# Reshaping a nanobody against an ArsR-type domain

Our target is an HTH arsR-type domain-containing protein from Betaproteobacteria.

Target sequence: MNNSDEVFEALAACFRVLSEPTRLKIMHAVCEKEMSVSQIVEELGATQTNISRHLGLMHRGGVLLRRKQGSQVYYRLADAAMADICRSVCSRIAGQLDARQPLRGALMKLMPRKRAAARPAPSRAAR

Starting nanobody, numbered sequentially along the chain: QVQLQESGGGLVQAGGSLRLSCAASGNSYSSRSMGWYRQAPGKEREFVAAITYYDVTKYADSVKGRFTISRDNAKNTVYLQMNSLKPEDTAVYYCASYYKEYWGQGTQVTVSS

Predicted starting complex, target first:
């Protein structure tokens, strides 16, 4: 396997974390607020076993950070990189849909807010 | 923060129907899960129904099959469709946000026999 193949395998592995609806919902749910496993289970309505499996995959994949406090385990988004990728894809899909389609409105409401608060004096002209 | 405004309460005969609405305003993550609670005179406030942002629903046993909770994320509004109403459903109905940090003012539902 040459260096080019290794890079593309690493890129593919990164996108595999995103290619699952439950993991996309988890990422959306935690994008602005840290959540415990039980809170994520309640919000998504899945089993704890299923959610824990997805959380493990996302943690190993570098998408989520894990924190233990007492008997609870909490997850938060490690950084905005994956959310930014998903936001870009949602924006493209919405731009391709007829404005009257219900899916377009739903996609626009679901897109995570862009994280800009950590940048010193971010340029508002950078549209 | 989150402001909740309920509407749709009133007087209805047993067996009838009402639809409650709860409009959420404000820039708040707490609007992701919404619920309805009720309090009859002399009783403790009790859970009625909840819906998460991802459309997962939960109902109290006393209303299951008769009440339906739904939401319109575009309008930030949650609805409670109440069918086959009984006199024991008479109460003040409250809308509440996730974590119950925010409550509406309540709307009276009166079911006459």
């Amino acid at each position: 396997m040459n260096n080019s193949d290794e890079v593309f395998e690493a890129l593919a592995a990164c996108f595999r974390v995103l290619s699952e609806p439950t993991r996309l919902k988890i990422m959306h749910a935690v994008c602005e607020k840290e959540m415990s496993v039980s809170q994520i289970v309640e919000e998504l309505g899945a089993t704890q076993t299923n959610i824990s499996r997805h959380l493990g995959l996302m943690h190993r994949g570098g998408v989520l950070l894990r924190r233990k406090q007492g008997s609870q385990v909490y997850y938060r988004l490690a950084d905005a990189a994956m959310a930014d990728i998903c936001r870009s894809v949602c924006s493209r899909i919405a731009g391709q849909l007829d404005a009257r389609q219900p899916l377009r409105g739903a996609l626009m409401k679901l897109m995570p807010r862009k994280r800009a608060a950590a940048r010193p004096a971010p340029s508002r002209a950078a549209r | 923060q989150v402001q909740l405004q309920e509407s749709g309460g009133g007087l209805v005969q047993a067996g009838g129907s009402l639809r409650l609405s709860c409009a959420a305003s404000g820039n708040s993550y707490s609007s992701r899960s919404m619920g309805w609670y009720r309090q009859a005179p002399g009783k403790e406030r009790e859970f009625v129904a909840a819906i998460t942002y991802y459309d997962v629903t939960k109902y109290a046993d006393s209303v299951k099959g008769r009440f339906t909770i739904s939401r319109d994320n575009a309008k930030n509004t949650v609805y409670l469709q109440m069918n086959s109403l009984k006199p024991e459903d008479t109460a003040v109905y409250y809308c509440a946000s996730y974590y119950k940090e925010y409550w509406g003012q309540g709307t009276q539902v009166t079911v006459s026999s």

Every structure and outcome that follows is a computed prediction, and none has been checked by experiment.

## Step 1: Y54R

We begin in CDR2, replacing Tyr54 with arginine. This tyrosine nestles against the target's Lys25, His28, Ala29, Glu43 and Leu44, and hydrogen-bonds to His28 and the backbones of Lys25 and Ala29.

Given Y54R, the variant is expected to fall short of the incumbent, our best design so far, in binding the target. It finds no reliable binding position. A flexible, charged chain is presumably a poor stand-in for the ring.

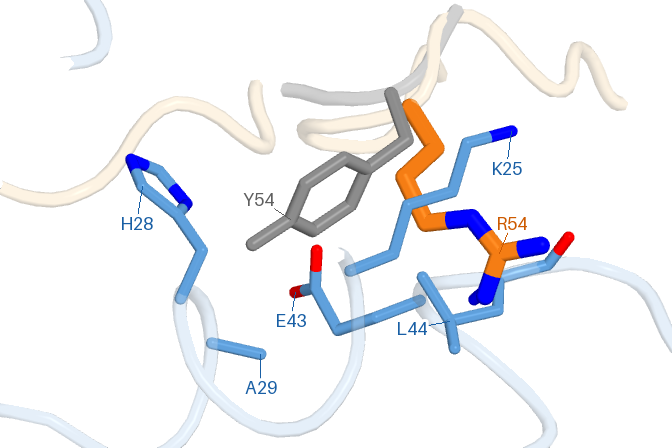
Y54R is overlaid on the earlier pose, with the old side chain gray, the new one orange, and target residues Lys25, His28, Ala29, Glu43 and Leu44 blue. Only one of the repeated predictions is pictured each time, with dashes for its possible hydrogen bonds; only those that persist from model to model count as bonds in the text.

## Step 2: N27D and Y54E

Now we introduce two acids. One replaces Asn27 in CDR1, which has no lasting contact, and the other replaces the closely packed Tyr54.

Next to the incumbent, this variant is predicted to bind worse. Its placement is uncertain. Burying a carboxylate where the ring sits could be costly, though we cannot separate the two substitutions.

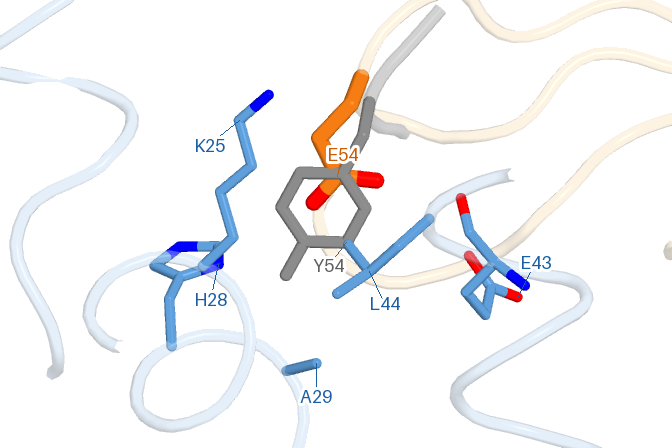
Y54E is overlaid on the earlier pose, beside target Lys25, His28 and Glu43.

## Step 3: Y53M

Next door in CDR2, Tyr53 becomes methionine. The tyrosine rests on target His28 and Leu110 and hydrogen-bonds to the backbone of Lys109.

The computed verdict on Y53M is improved binding, and we carry it forward. Methionine only grazes target His28, Glu43 and Leu110. Elsewhere, however, binder Lys58 gains a salt bridge to target Glu42, and binder Asn73 a backbone hydrogen bond with target Lys109. Perhaps the slimmer side chain lets the surrounding surfaces settle together.

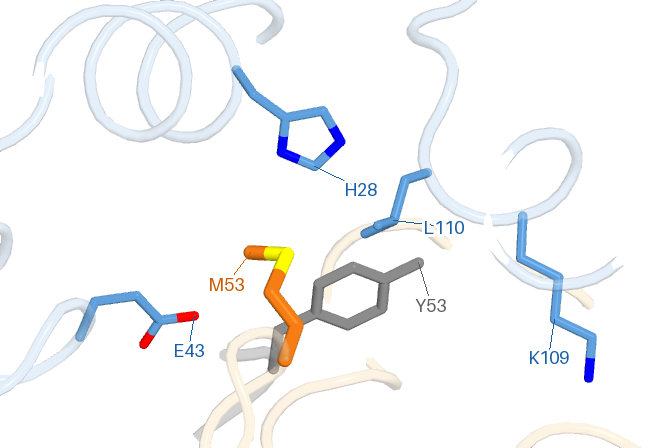
Y53M is shown with target His28, Glu43, Lys109 and Leu110.

## Step 4: Y54L and Y99K

Here leucine takes Tyr54's place against the target helices. Lysine replaces Tyr99 in CDR3, which leans on target Lys33 and hydrogen-bonds to Gln39.

For this pair, predicted binding deteriorates sharply relative to the incumbent, and no convincing complex emerges. Leucine cannot make tyrosine's side-chain hydrogen bonds, and the new lysine may be repelled by target Lys33. Either could contribute.

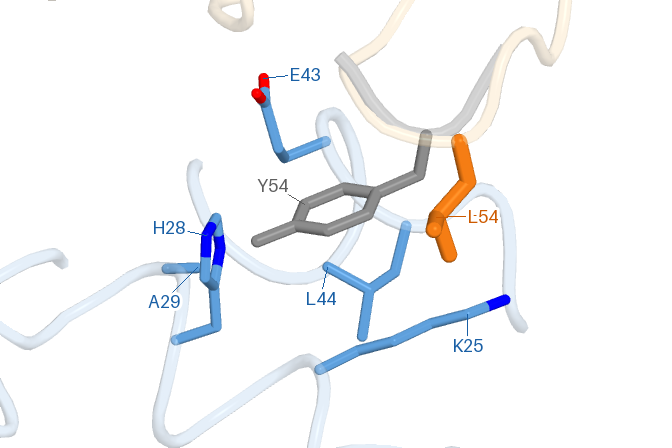
Y54L is superimposed on the earlier pose, among target His28, Ala29 and Leu44.

## Step 5: R32V and Y98N

Arg32 in CDR1, which has no stable contact in the incumbent, becomes valine. Tyr98 in CDR3, which lies against target Glu43, becomes asparagine.

From what the model says, these substitutions likely diminish binding. The arrangement is too uncertain for us to read new contacts. Losing the ring beside Glu43 is one possible cause, and losing a positive charge near an acidic surface is another.

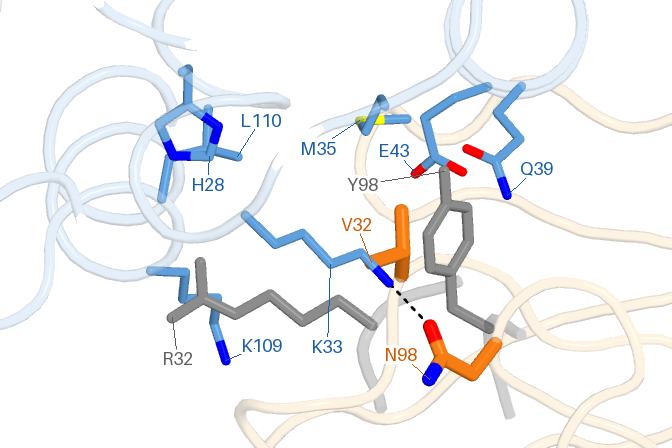
Y98N and R32V appear with target residues including Lys33, Met35, Gln39 and Glu43.

## Step 6: T52V and Y98R

Both of these binder residues touch target Glu43, and Thr52, in CDR2, also hydrogen-bonds to its backbone. We make them valine and arginine, respectively.

When binding is assessed, the variant is predicted to hold far less strongly than the incumbent, with no dependable pose. Valine has threonine's shape without its hydroxyl, so that hydrogen bond is a suspect, although the arginine may share the blame.

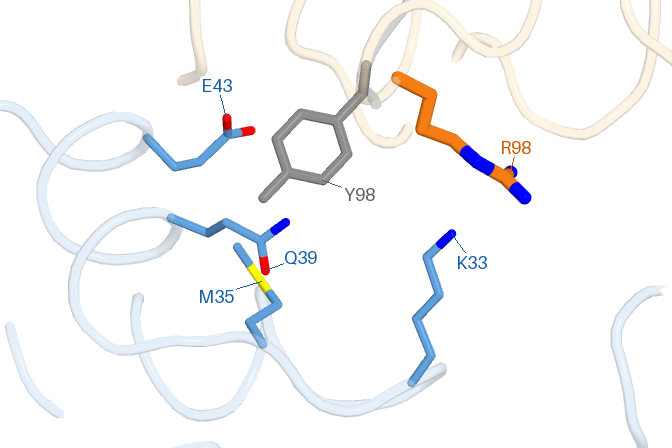
Y98R is overlaid on the earlier pose, near target Lys33, Met35, Gln39 and Glu43.

## Step 7: Y29N and Y99N

Two binder tyrosines now become asparagines. Tyr29 in CDR1 has no regular partner in the incumbent, while Tyr99 contacts target Lys33 and Gln39.

Given both substitutions, the variant is expected to roughly equal the incumbent in binding, so we keep the incumbent. The nanobody shifts, its Asn29 brushes target Lys109, and its Asn99 holds on to nothing. Apparently Tyr99's contacts are dispensable at this stage.

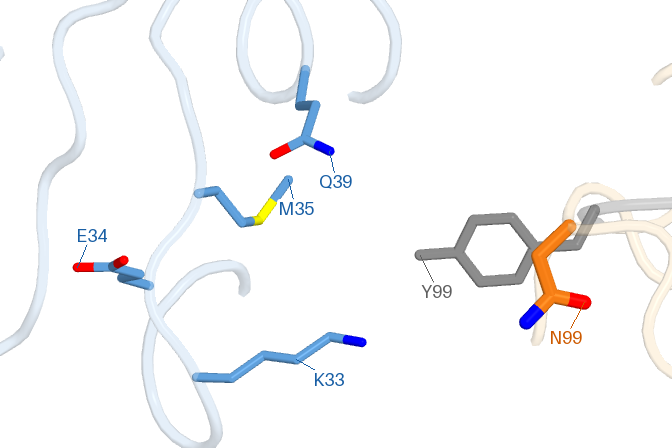
Y99N is shown with target Lys33, Glu34, Met35 and Gln39.

## Step 8: Y29G and Y99I

Take the same positions again. The unengaged Tyr29 becomes glycine, and Tyr99, beside target Lys33 and Gln39, becomes isoleucine.

Next to the incumbent, this variant binds worse in the model, and cannot be placed reliably. We have just seen both rings removed at little cost, so the replacements may be responsible: glycine could loosen CDR1, or branched isoleucine could fit awkwardly.

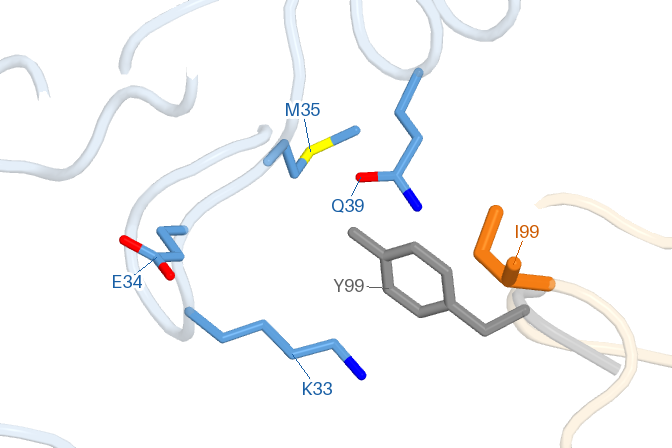
Y99I is superimposed on the earlier pose, beside target Lys33, Met35 and Gln39.

## Step 9: Y54N and Y98I

Asparagine now replaces Tyr54, with its hydrogen bonds around target His28, and isoleucine replaces Tyr98, which rests on target Glu43.

The predicted verdict is greatly reduced binding. We get no trustworthy geometry, but asparagine, though polar, is probably too short to reach tyrosine's partners. The isoleucine's share is unknown.

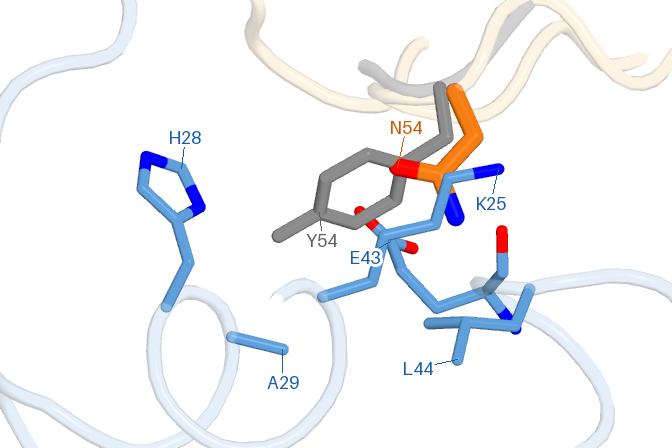
Y54N is overlaid on the earlier pose, among target Lys25, His28 and Ala29.

## Step 10: Y54F

This substitution removes only the hydroxyl of binder Tyr54, keeping the ring that lies among target His28, Ala29 and Leu44.

For Y54F, modelled binding deteriorates relative to the incumbent, and the pose becomes uncertain. With nothing else changed, we can infer that the hydroxyl matters, probably through hydrogen bonding to the helix that carries His28.

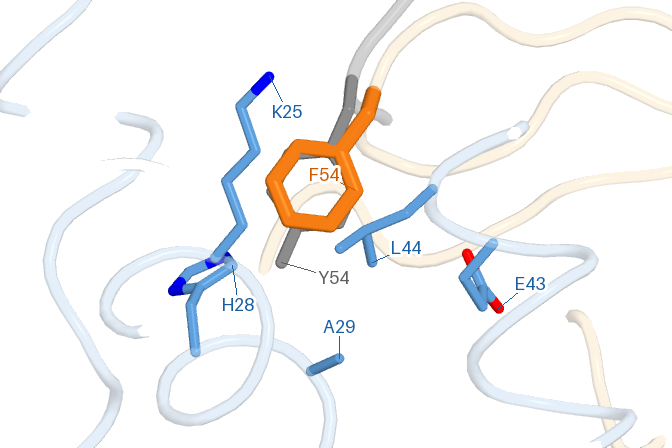
Y54F appears with target Lys25, His28, Ala29, Glu43 and Leu44.

## Step 11: S33V and Y99L

Ser33 in CDR1, hydrogen-bonded to target Glu43, becomes valine. Binder Tyr99, the partner of target Lys33 and Gln39, becomes leucine.

From what the model says, the pair likely has little effect on binding, and the incumbent stays. In a shifted pose, Val33 rests on target Glu43 and Leu99 skims target Lys33. Binder Arg32 gains a salt bridge to Glu43, and contacts form with target Lys109 and Leu110. Meanwhile binder Lys58 loses its salt bridge and Tyr54 some of its contacts. The gains and losses seem to cancel.

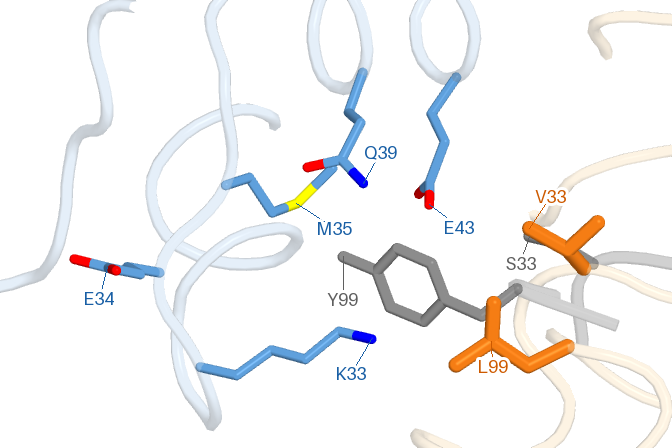
Y99L and S33V are shown with target Lys33, Gln39 and Glu43.

## Step 12: Y29Q and T52V

Glutamine replaces the binder's unengaged Tyr29, and valine replaces Thr52, which hydrogen-bonds to the backbone of target Glu43.

As for binding, the variant is expected to hold much less strongly than the incumbent, and it has no well-defined pose. T52V has now featured in two large setbacks with different companions. That points toward the threonine hydroxyl without isolating it.

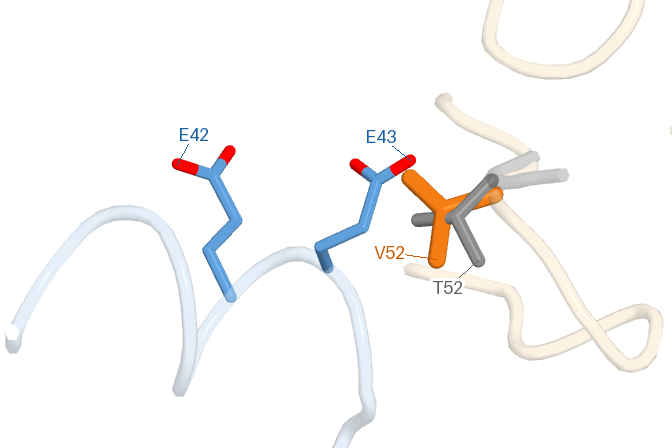
T52V is overlaid on the earlier pose, next to target Glu42 and Glu43.

## Step 13: R32G and S33R

Here we effectively move an arginine one place along CDR1. Arg32, without a stable partner, becomes glycine, and Ser33, bonded to target Glu43, becomes arginine.

Given this pair, binding is expected to fall short of the incumbent's. The pose moves, and Arg33 forms a salt bridge with target Glu42 while binder Lys58 loses its own. Arg33 also approaches target Arg127. That repulsion, or a loop loosened by glycine, may outweigh the new attraction.

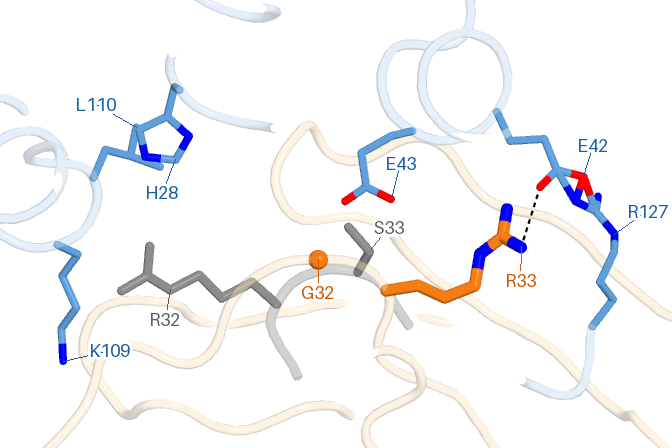
S33R and R32G appear with target residues including Glu42, Glu43 and Arg127.

## Step 14: R32Q and Y54Q

Two glutamines come in, one for the binder's unpartnered Arg32 and one for Tyr54, seated between target His28 and Leu44.

Next to the incumbent, the variant is predicted to bind far worse, with no credible placement. Glutamine can hydrogen-bond but probably cannot fill the ring's space. Removing the arginine may add to the loss.

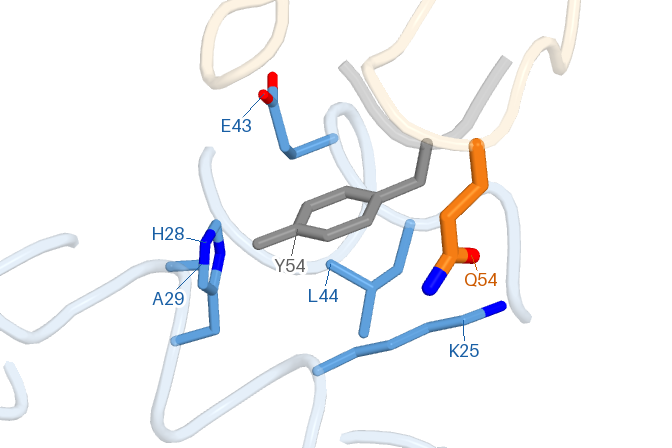
Y54Q is superimposed on the earlier pose, among target Lys25, His28 and Leu44.

## Step 15: S33R and T57I

Arginine again replaces Ser33, the partner of target Glu43. This time Thr57 in CDR2, which has no consistent contact, becomes isoleucine.

The computed verdict is greatly improved binding, and both substitutions join Y53M. Arg33 lies along target Glu42, forms a salt bridge with it in place of binder Lys58, and makes a backbone hydrogen bond with Glu43. As the pose shifts, binder Ser28, Tyr29 and Arg32 engage target Glu32, Lys33 and the Ala29 backbone, respectively.

Compare step 13: keeping Arg32 may be what lets Arg33 pay off. Ile57 makes no lasting contact, but we cannot exclude an indirect contribution.

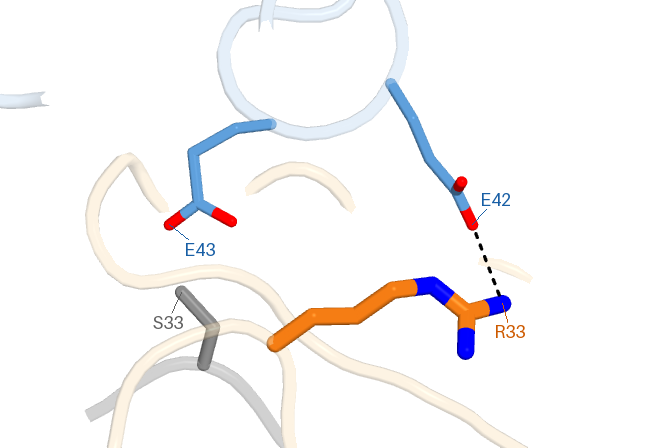
S33R is shown with target Glu42 and Glu43.

## Step 16: Y29H and M53F

Binder Tyr29, now resting on target Lys33, becomes histidine. Met53, which has a backbone hydrogen bond with target Glu43, becomes phenylalanine.

For this pair, predicted binding deteriorates relative to the incumbent. His29 meets target Glu32 and Pro112, and Phe53 meets target His28 and Leu110. Binder Tyr99 loses its packing on target Glu42 and Glu43, although CDR3 gains bonds to Gln39 and Lys33. Together with step 3, this suggests that a ring at position 53 suits the interface less well than methionine.

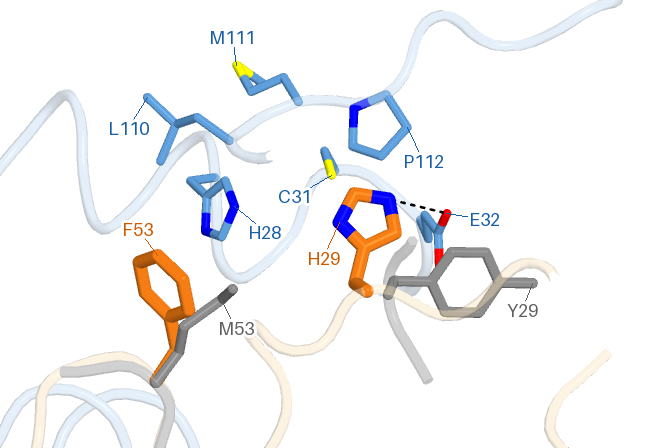
Y29H and M53F appear near target His28, Glu32, Leu110 and Pro112, with the old binder overlaid on the new pose.

## Step 17: Y29H and Y98D

In the incumbent, Tyr29 and Tyr98 both lean on target Lys33. We make the first histidine and the second aspartate.

From what the model says, the pair likely enhances binding, and we keep both. The pose adjusts, and Asp98 forms a salt bridge with Lys33. His29 rests on that lysine and makes a backbone hydrogen bond with target Glu32. Binder Arg32 also engages Lys33, including its backbone, despite their like charges. The acid plausibly offsets that crowding of positive charge, though neither substitution is tested alone.

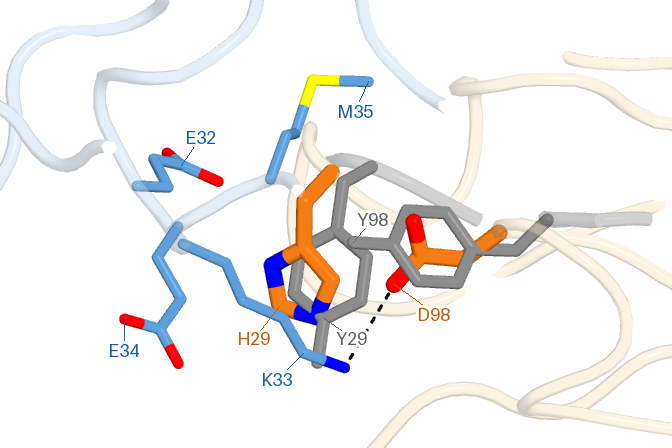
Y98D and Y29H are shown with target Glu32, Lys33, Glu34 and Met35.

## Step 18: T52S and Y99V

Binder Thr52, still bonded to the backbone of target Glu43, becomes serine. Valine replaces Tyr99, which now spans target Met35, Gln39, Glu42 and Glu43, hydrogen-bonding to Gln39 and Glu43.

Assessed for binding, the variant is predicted to hold far less strongly than the incumbent. Ser52 preserves threonine's contacts, but Val99 reaches only Gln39, and in the shifted pose binder Arg32 lets go of target Lys33. The lost tyrosine is the likelier cause, since it does much more here than in steps 7 and 11.

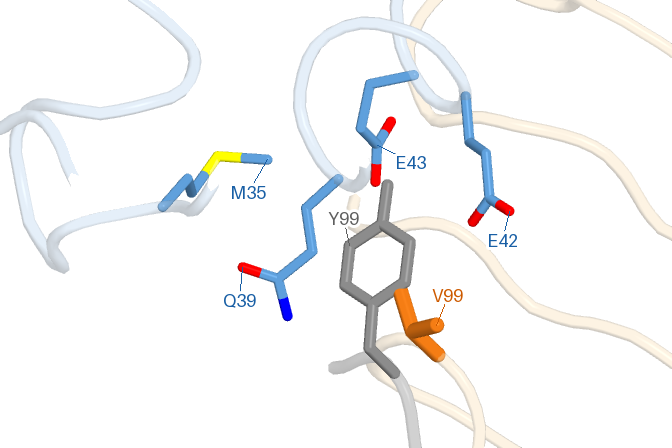
Y99V appears with target Met35, Gln39, Glu42 and Glu43.

## What this target wants

Our best design comes from step 17. It carries Y29H, S33R, Y53M, T57I and Y98D, and is predicted to bind far better than the starting nanobody, through a confidently modelled interface.

Final sequence: QVQLQESGGGLVQAGGSLRLSCAASGNSHSSRRMGWYRQAPGKEREFVAAITMYDVIKYADSVKGRFTISRDNAKNTVYLQMNSLKPEDTAVYYCASDYKEYWGQGTQVTVSS

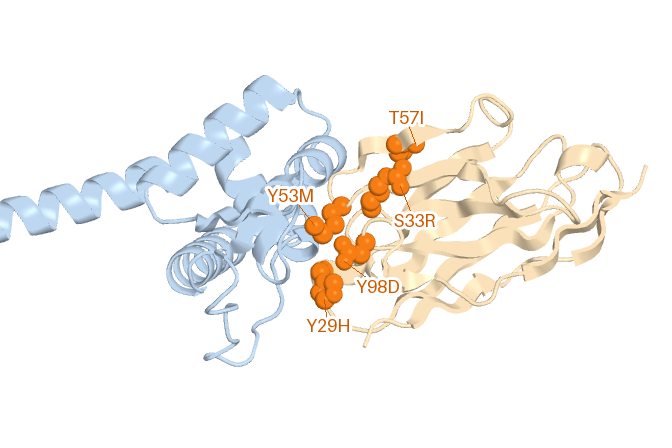
The final complex shows the target in pale blue and the binder in pale orange, with the substituted side chains as orange spheres.

The predictions favor tyrosine at binder position 54, with its ring among target His28, Ala29 and Leu44 and its hydroxyl available for hydrogen bonds. Beside it, they favor threonine at 52, to reach the backbone of target Glu43, and flexible methionine at 53.

They also favor designs with complementary charges: binder Arg33 facing target Glu42, and binder Asp98 and Glu101 facing target Lys33. In that arrangement, the binder's Ser28, His29 and Arg32 hold the target loop from Glu32 to Met35, while its Tyr99 covers the helix from Gln39 to Glu43.

The changes to avoid, on these predictions, are replacing Tyr54, even with phenylalanine, and putting a ring at 53. On the less direct evidence of paired substitutions, so are valine at 52, removing Arg32, and shrinking Tyr99 once it lies across that helix.